Target, an N-acetyltransferase from Actinomycetes: MIADVSEVTLRPVDDGNRAAVVALDVTPAQQNYVAGVADSIDDALRYPEAMPWYRAIYAGDDPVGFVMISDNIPPGDQTLLGPYFLWRLLVDARHQGRGHGRAALNLVLNYLRTRPGCTELLTSVVPGEISSPLGFYLHLGFQDTGRYFDGERVLRLPLNG

Starting nanobody: EVQLVESGGGLVQPGGSLRLSCAASGVSYLRSLLGWFRQAPGKGREFVATHLKTMTSRRTNYADSVKGRFTISRDNAGNSVYLQMNSLRAEDTAVYYCLFKILTPYDTDDKLKYWGQGTQVTVSS

Here is the predicted structure of the unmutated complex.
Amino acid sequence: MIADVSEVTLRPVDDGNRAAVVALDVTPAQQNYVAGVADSIDDALRYPEAMPWYRAIYAGDDPVGFVMISDNIPPGDQTLLGPYFLWRLLVDARHQGRGHGRAALNLVLNYLRTRPGCTELLTSVVPGEISSPLGFYLHLGFQDTGRYFDGERVLRLPLNG
Amino acid sequence: EVQLVESGGGLVQPGGSLRLSCAASGVSYLRSLLGWFRQAPGKGREFVATHLKTMTSRRTNYADSVKGRFTISRDNAGNSVYLQMNSLRAEDTAVYYCLFKILTPYDTDDKLKYWGQGTQVTVSS
């Protein structure tokens, strides 16, 4: 039996893959809840105070998604959620439902376990039912905190385990 | 220092179109609200459209009276906001004001809320 070669990895976005990664997209309905890849990379360049850390998600040699976090926002900055915040966990619409998001999140969590004082990963989602990423994050183990920030529900994912 | 410069107003026939622009200079903020309000003669200032930029999302909101006719957009740098106004009606006649609000967790609206000087839109045969 040949081993499955569609292993999920996280890779830097560089000149060689940027166009392919930026072209990744969620469904049109999901676009109301999740900013796109190009917008996310622009945010990372424009707002270094958010301590951005991002990677392309690969299944084998194919880019299938994009993940971006804030990595250790300084404790004095009270204008941002953190210190560890998930900005984007985007899986291309053509590749959803195959476990790529969960696998990518597990790799991010492994990285976060090496980071100073990291006990949880936060995120926020636009309220909504069918097209909101809320159900996706809850399925991945995020917990609703009952808090809102900028009119979005704040979720947390504890790292203990 | 935030400075707001509106442009694009003018006189137009009913059914016509105008595009308003507002440039916010001096700042670039990750979390901010840009938008348009208007004031007709003898009336208070009313909401038209907003573009909300948050850590995770970009959201637009419109007054019911302009939905389907007006479109708000924001440039990639996030410092300029536009209002495309189509199918204009006499009741759209007003001075249009640009709003820029920096979002903070403390919600101190008055200190971080900036208005432009306004641009006149007149819809008349």
């Amino acid at each position: 039996m040949i081993a499955d070669v569609s292993e999920v990895t996280l890779r830097p976005v560089d000149d060689g893959n940027r166009a392919a990664v930026v072209a990744l997209d969620v469904t049109p309905a999901q676009q109301n809840y999740v900013a796109g890849v190009a917008d996310s990379i622009d945010d990372a360049l424009r707002y270094p105070e958010a301590m951005p850390w991002y990677r392309a998600i690969y299944a084998g040699d194919d880019p299938v998604g994009f993940v971006m976090i804030s990595d250790n926002i300084p404790p004095g900055d009270q204008t941002l959620l953190g210190p560890y915040f998930l900005w984007r966990l985007l899986v291309d619409a053509r590749h959803q439902g195959r476990g790529h998001g969960r696998a990518a999140l597990n790799l991010v969590l492994n990285y976060l376990r090496t980071r100073p004082g990291c006990t949880e990963l936060l995120t926020s989602v636009v309220p909504g039912e069918i097209s909101s990423p809320l159900g996706f994050y809850l399925h991945l183990g995020f917990q609703d905190t009952g808090r809102y920030f900028d009119g979005e529900r704040v979720l947390r994912l504890p790292l203990n385990g | 220092e935030v400075q707001l410069v509106e442009s694009g107003g003018g006189l137009v026939q009913p059914g016509g179109s105008l595009r308003l622009s507002c440039a916010a200079s001096g700042v670039s903020y990750l979390r901010s609200l840009l938008g348009w309000f208007r004031q007709a003669p003898g009336k208070g200032r009313e909401f038209v459209a907003t573009h909300l930029k948050t850590m995770t999302s970009r959201r637009t909101n419109y007054a019911d009276s302009v939905k389907g006719r007006f479109t708000i957009s924001r440039d990639n740098a996030g410092n300029s906001v536009y209002l495309q106004m189509n199918s204009l009606r006499a009741e759209d006649t007003a001075v249009y004001y640009c709003l820029f609000k920096i979002l903070t967790p403390y919600d101190t609206d008055d200190k971080l809320k900036y208005w432009g000087q306004g641009t006149q839109v007149t819809v008349s045969s």

The site on the target combines hydrophobic strand residues (F85, W87, F149), a loop from Q78 to L81, and Y47. Acidic residues flank it: D39 and D43 in a helix, and D150 and E152 beside F149. Numbering is sequential along each chain, not by an antibody scheme. All structures and binding effects here are computed, not measured. Each mutant changes the nanobody and is compared with the parent, the best design up to that point.

R31W, in CDR1, comes out behind in the prediction. Arginine hydrogen-bonds to the backbone of target T79, rests on F149 and forms a salt bridge with D150. Tryptophan trades the salt bridge for packing against target T79, L80 and W87, while binder M55 loses target L80. The bulky ring may crowd its neighbours.

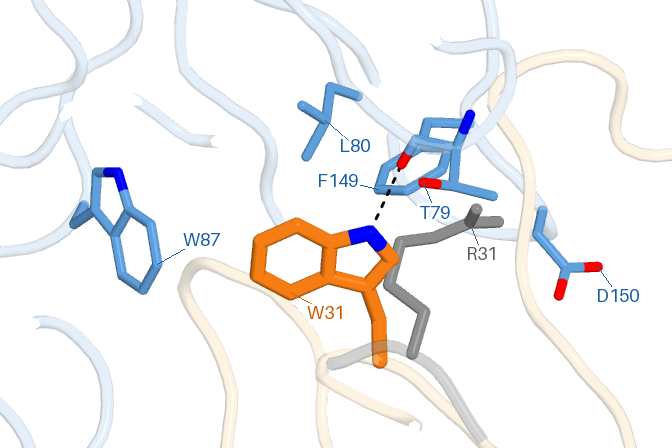
R31W near target T79, W87, F149 and D150, with the old side chain gray, the new one orange and target residues blue. Each close-up shows one of several predicted models, with close polar atoms joined by dashes; some don't hold up in repeat predictions, and the text doesn't count them.

With R59N in CDR2, the modelled interaction gets weaker. Arginine lies against target V126, hydrogen-bonds to the D150 backbone and pairs with E152. Asparagine gives up all of this and touches target Y33 instead, probably lacking the reach and charge to engage the acidic edge.

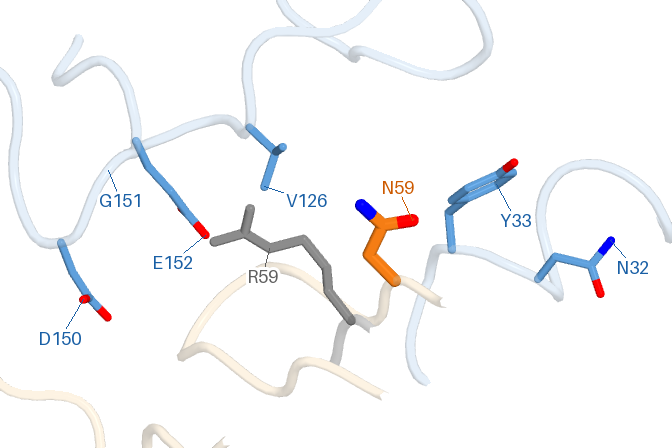
R59N with target Y33, V126, D150 and E152.

Y29F, in CDR1, leaves the prediction about level, so the parent stays. Tyrosine's hydrogen bond to target Y47 uses its backbone. Phenylalanine hardly meets Y47, and binder S28 and K53 lose their bonds to it, but binder L30 gains one. This network appears able to rearrange at little cost.

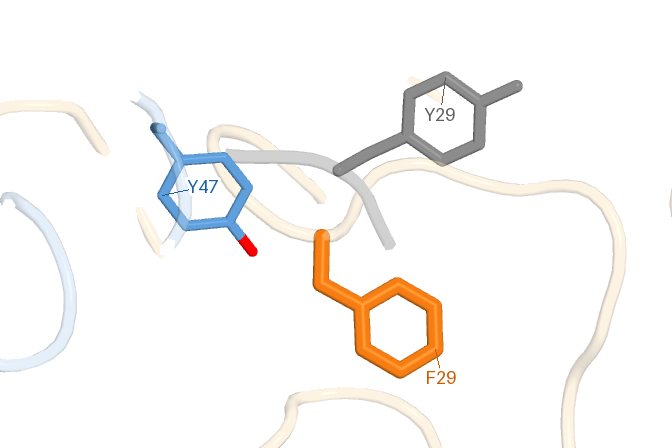
Y29F beside target Y47.

L103H, in CDR3, underperforms in silico. Leucine only grazes target D150, whereas histidine hydrogen-bonds to it. However, binder R59 loses its salt bridge to target E152 and binder M55 leaves target L81, which may outweigh the new bond.

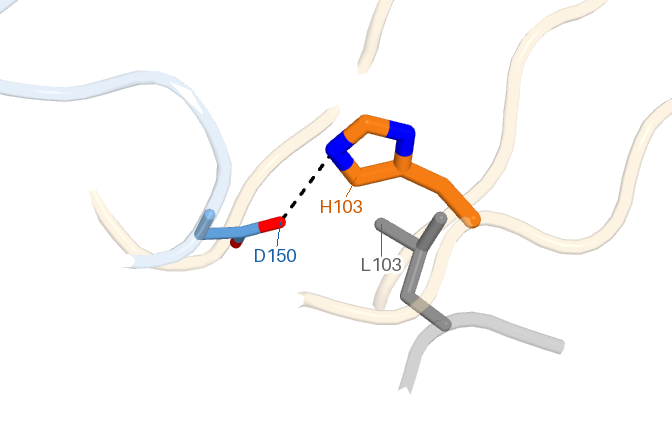
L103H beside target D150.

L30T, in CDR1, is predicted to be severely damaging. Leucine sits against the rings of target Y47 and W87. The mutant cannot be placed reliably on the target, so its contacts are unknown, but a small, polar threonine plausibly covers these aromatics poorly.

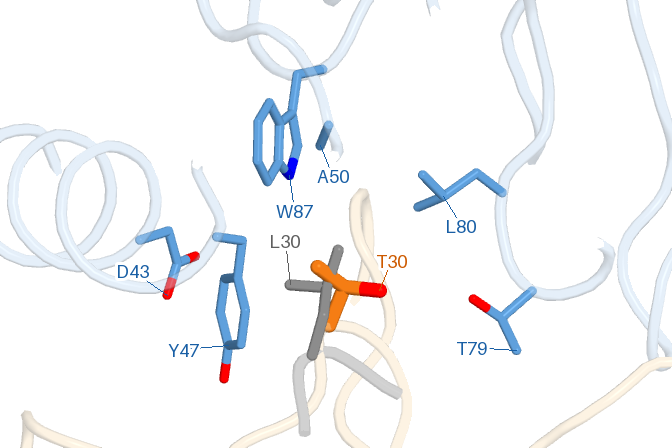
L30T with target D43, Y47, L80 and W87.

The modelled interaction gets much weaker with M55W in CDR2. Methionine nestles among target L80, L81, F85 and W87, and its backbone hydrogen-bonds to R88. No dependable complex emerges with tryptophan, whose rigid double ring may not fit where a flexible chain does.

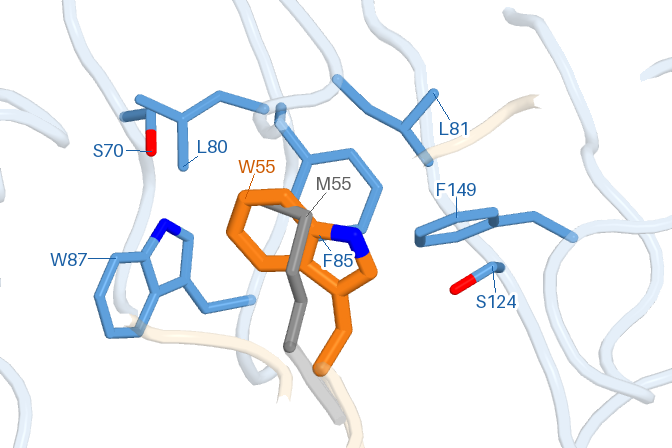
M55W among target L80, L81, F85 and W87.

K53R, also in CDR2, is predicted to be neutral and is not kept. Arginine preserves lysine's salt bridge to target D43 but drops the hydrogen bond to Y47, which therefore seems dispensable.

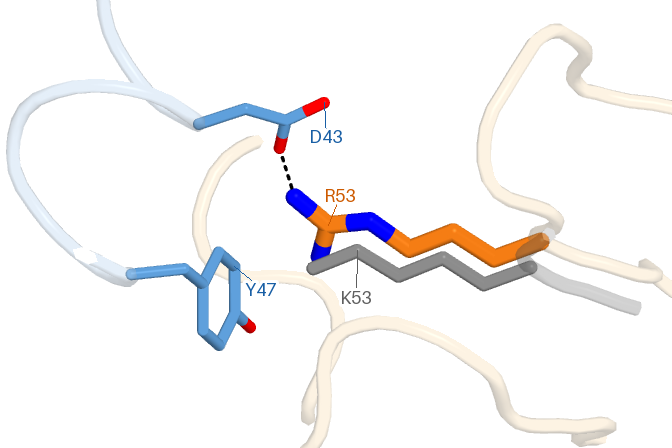
K53R with target D43 and Y47.

M55F comes out far behind in the prediction. Like tryptophan, phenylalanine yields no trustworthy binding geometry. The pocket formed by target L80, L81, F85 and W87 appears to need methionine's slim, adaptable shape as well as its hydrophobicity.

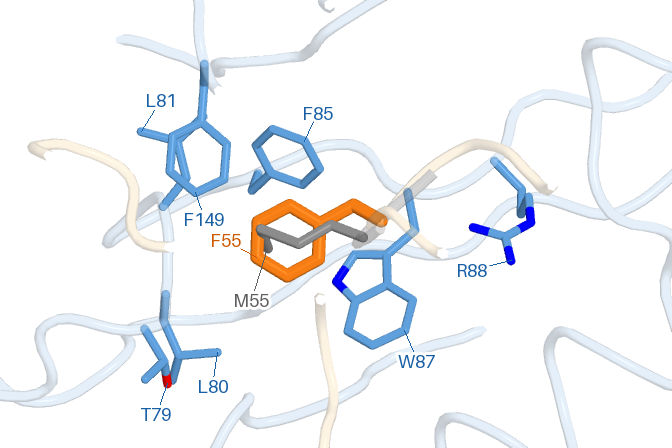
M55F among target L80, L81, F85 and W87.

R31V performs about as well as the parent in silico and is not carried forward. Valine keeps the contact with target F149 but loses the T79 hydrogen bond and D150 salt bridge, while binder T104 picks up target T79. The salt bridge looks optional, which points toward bulk as tryptophan's problem here.

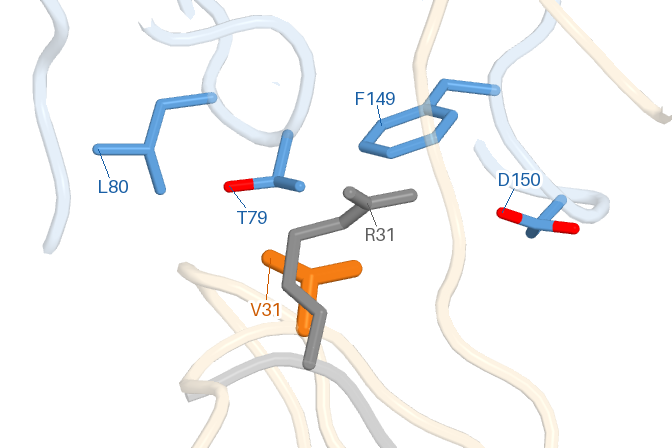
R31V with target T79, F149 and D150.

Together, T56I and R59F in CDR2 and Y106N in CDR3 are predicted to be highly damaging. In the parent, T56 touches target F85 and W87 and hydrogen-bonds to E152, R59 pairs with that same glutamate, and Y106 has no persistent contact. Removing both polar partners of E152 could be costly, but without a reliable model the blame cannot be divided.

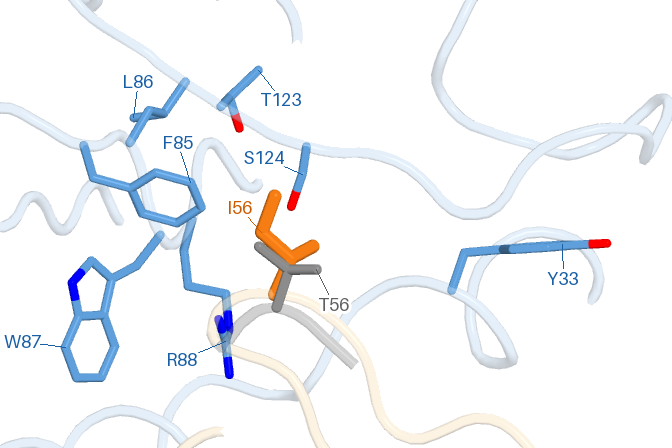
T56I with target F85, W87, R88 and S124.

R59Y alone underperforms by a wide margin in silico, and its placement is uncertain. Tyrosine cannot replace arginine's salt bridge to target E152. As with asparagine, the missing charge probably hurts, and the ring may also fit badly near target V126 and D150.

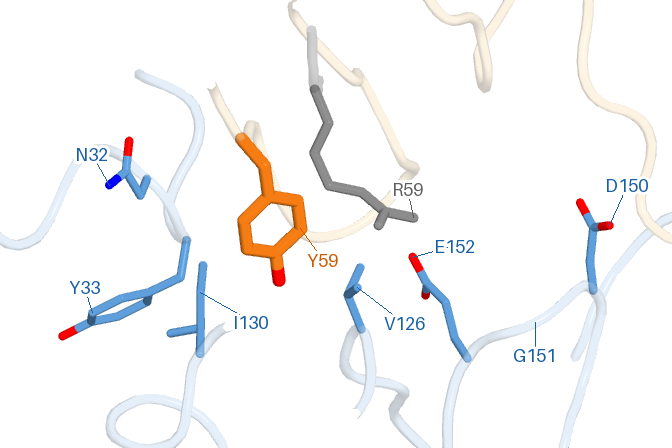
R59Y with target Y33, V126, D150 and E152.

Combining L52T, T56L and Y106V makes the modelled interaction far weaker, with no credible complex to inspect. In the parent, L52 in CDR2 only brushes target D150 and Y106 contributes little, whereas T56 lies against target F85 and W87. Leucine may be too large there, though this mutant does not isolate it.

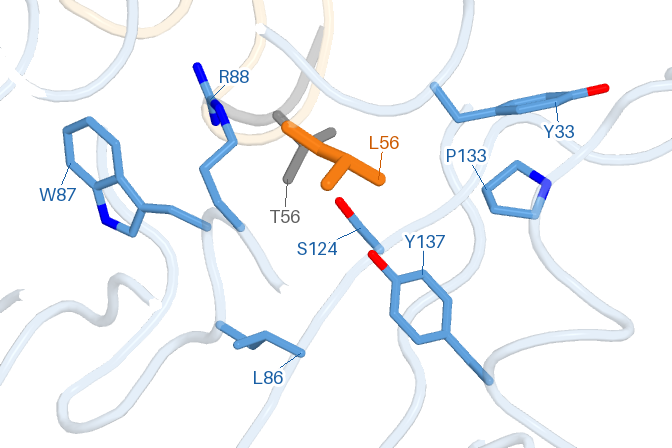
T56L with target Y33, L86, W87, R88 and S124.

R58S, in CDR2, comes out behind in the prediction. Arginine forms salt bridges with target D39 and D43, despite the like charge of target R88 nearby. Serine makes no lasting contact, and binder S28 and K53 lose their hydrogen bonds to target Y47. Attraction to the acidic helix seems to outweigh the repulsion.

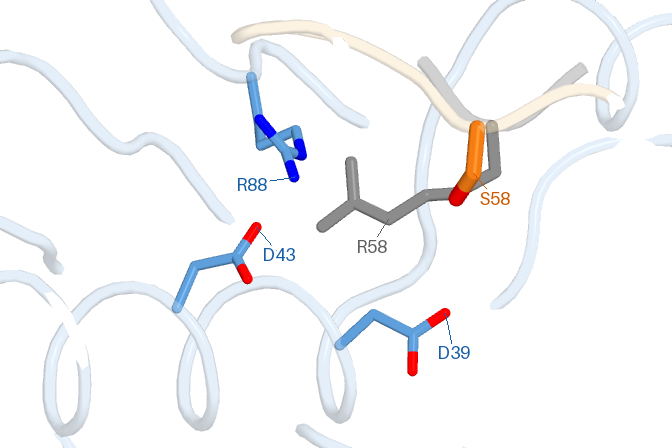
R58S with target D39, D43 and R88.

P105I, in CDR3, outperforms the parent in silico and replaces it. Proline packs against target Q78 and F149. Isoleucine keeps these contacts, adds T79 and forms a backbone-to-backbone hydrogen bond with Q78. Binder Y106 now reaches target Q78 too, and binder L30 reaches target L80. Replacing proline frees a backbone NH and relaxes the chain, which may help CDR3 settle along the target loop.

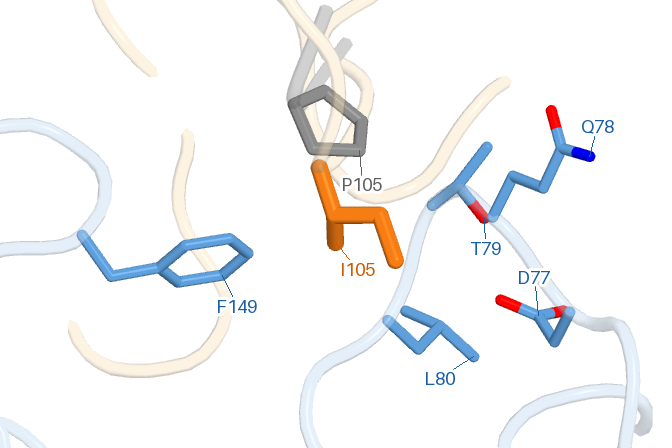
P105I with target Q78, T79, L80 and F149.

On this background, L30I, R31N and T56V together are predicted to be advantageous, and all are carried forward. Isoleucine retains target Y47 and W87, though not leucine's contacts with D43 and L80. Asparagine keeps the T79 backbone hydrogen bond and F149 contact without the D150 salt bridge. Valine, close to threonine in shape, stays on target F85 and exchanges the E152 hydrogen bond for packing on S124. In CDR3, I102 gains target T79, and L103 gains target F149 and D150. No single substitution can be credited, but position 56 evidently can do without its hydroxyl.

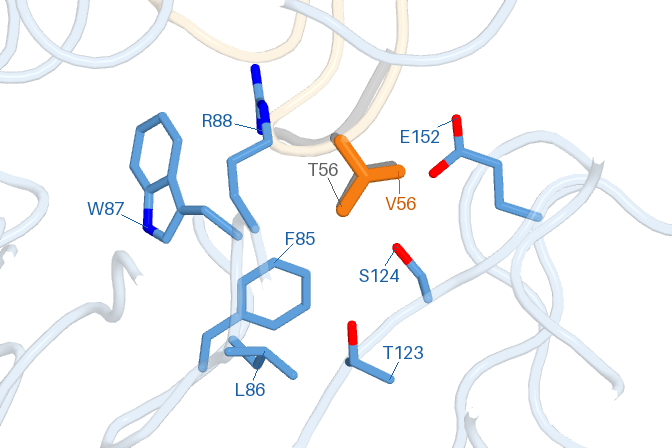
T56V with target F85, W87, S124 and E152.

With L52T added alone, the modelled interaction gets stronger, and this mutant becomes the parent. Threonine skims target D150 just as leucine does, so its own contacts do not explain the gain. The effect may be indirect: binder V56 now packs against target W87, and binder R59 adds a salt bridge to target D150. This also suggests that L52T was not the main problem when combined with T56L and Y106V, although the background differs.

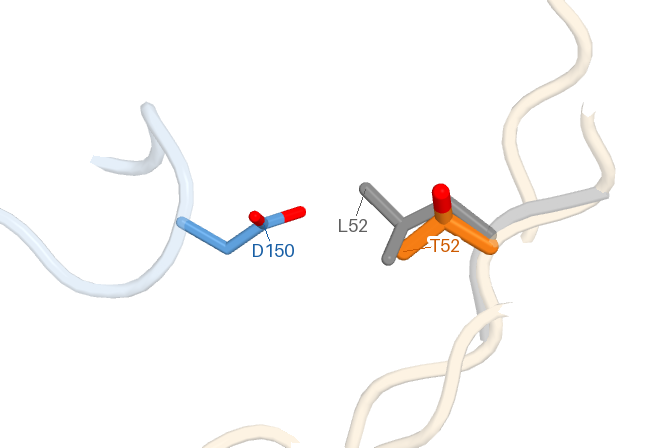
L52T beside target D150.

K53S makes little difference in the prediction, and lysine is retained. Serine loses both the salt bridge to target D43 and the hydrogen bond to Y47, and binder V56 slips off target W87. Binder R58 also pairs with D43, which may be why lysine's charge is expendable.

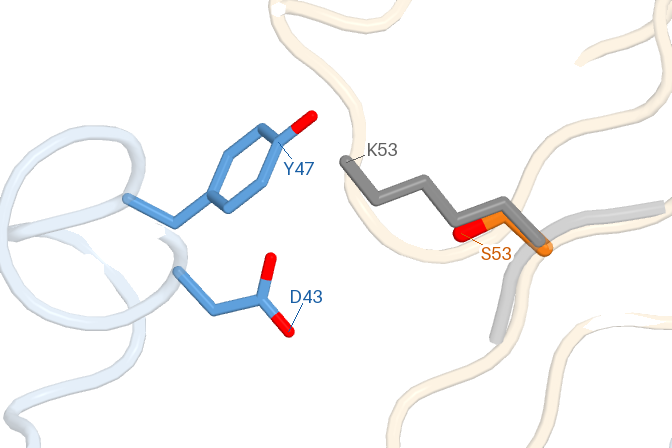
K53S with target D43 and Y47.

The best design carries L30I, R31N, L52T, T56V and P105I. It comes out far ahead of the starting nanobody in the prediction, with a confidently modelled interface.

Final sequence: EVQLVESGGGLVQPGGSLRLSCAASGVSYINSLLGWFRQAPGKGREFVATHTKTMVSRRTNYADSVKGRFTISRDNAGNSVYLQMNSLRAEDTAVYYCLFKILTIYDTDDKLKYWGQGTQVTVSS

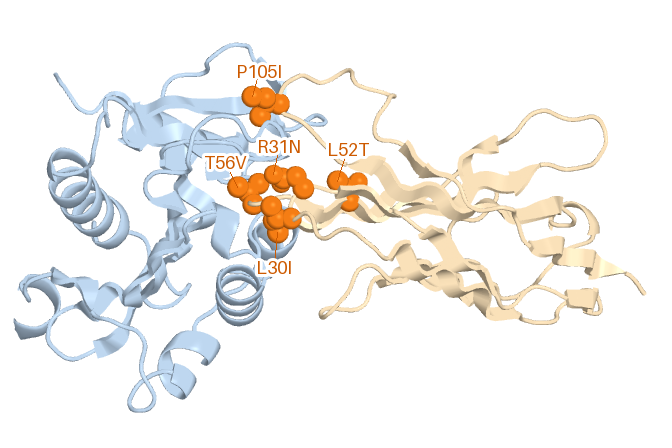
The final complex, with the target pale blue, the binder pale orange and side chains that differ from the start shown as orange spheres.

For this target, the predictions favor a closely fitted hydrophobic core flanked by arginines. Binder position 55 is best left as methionine, in the pocket of target L80, L81, F85 and W87. Position 30 suits leucine or isoleucine against target Y47 and W87, and position 56 suits a compact threonine or valine. Binder R58 should face the target's acidic helix at D43, and binder R59 its D150 and E152. Isoleucine is preferred over proline at 105, along the target's Q78 loop, and threonine over leucine at 52. Positions 29 and 53 are more forgiving, and 31 needs no charge.

The predictions argue against aromatics at 55, tryptophan at 31, threonine at 30, histidine at 103 and removal of the arginine at 58 or 59. Leucine and isoleucine at 56 are suspect, but appear only alongside other substitutions.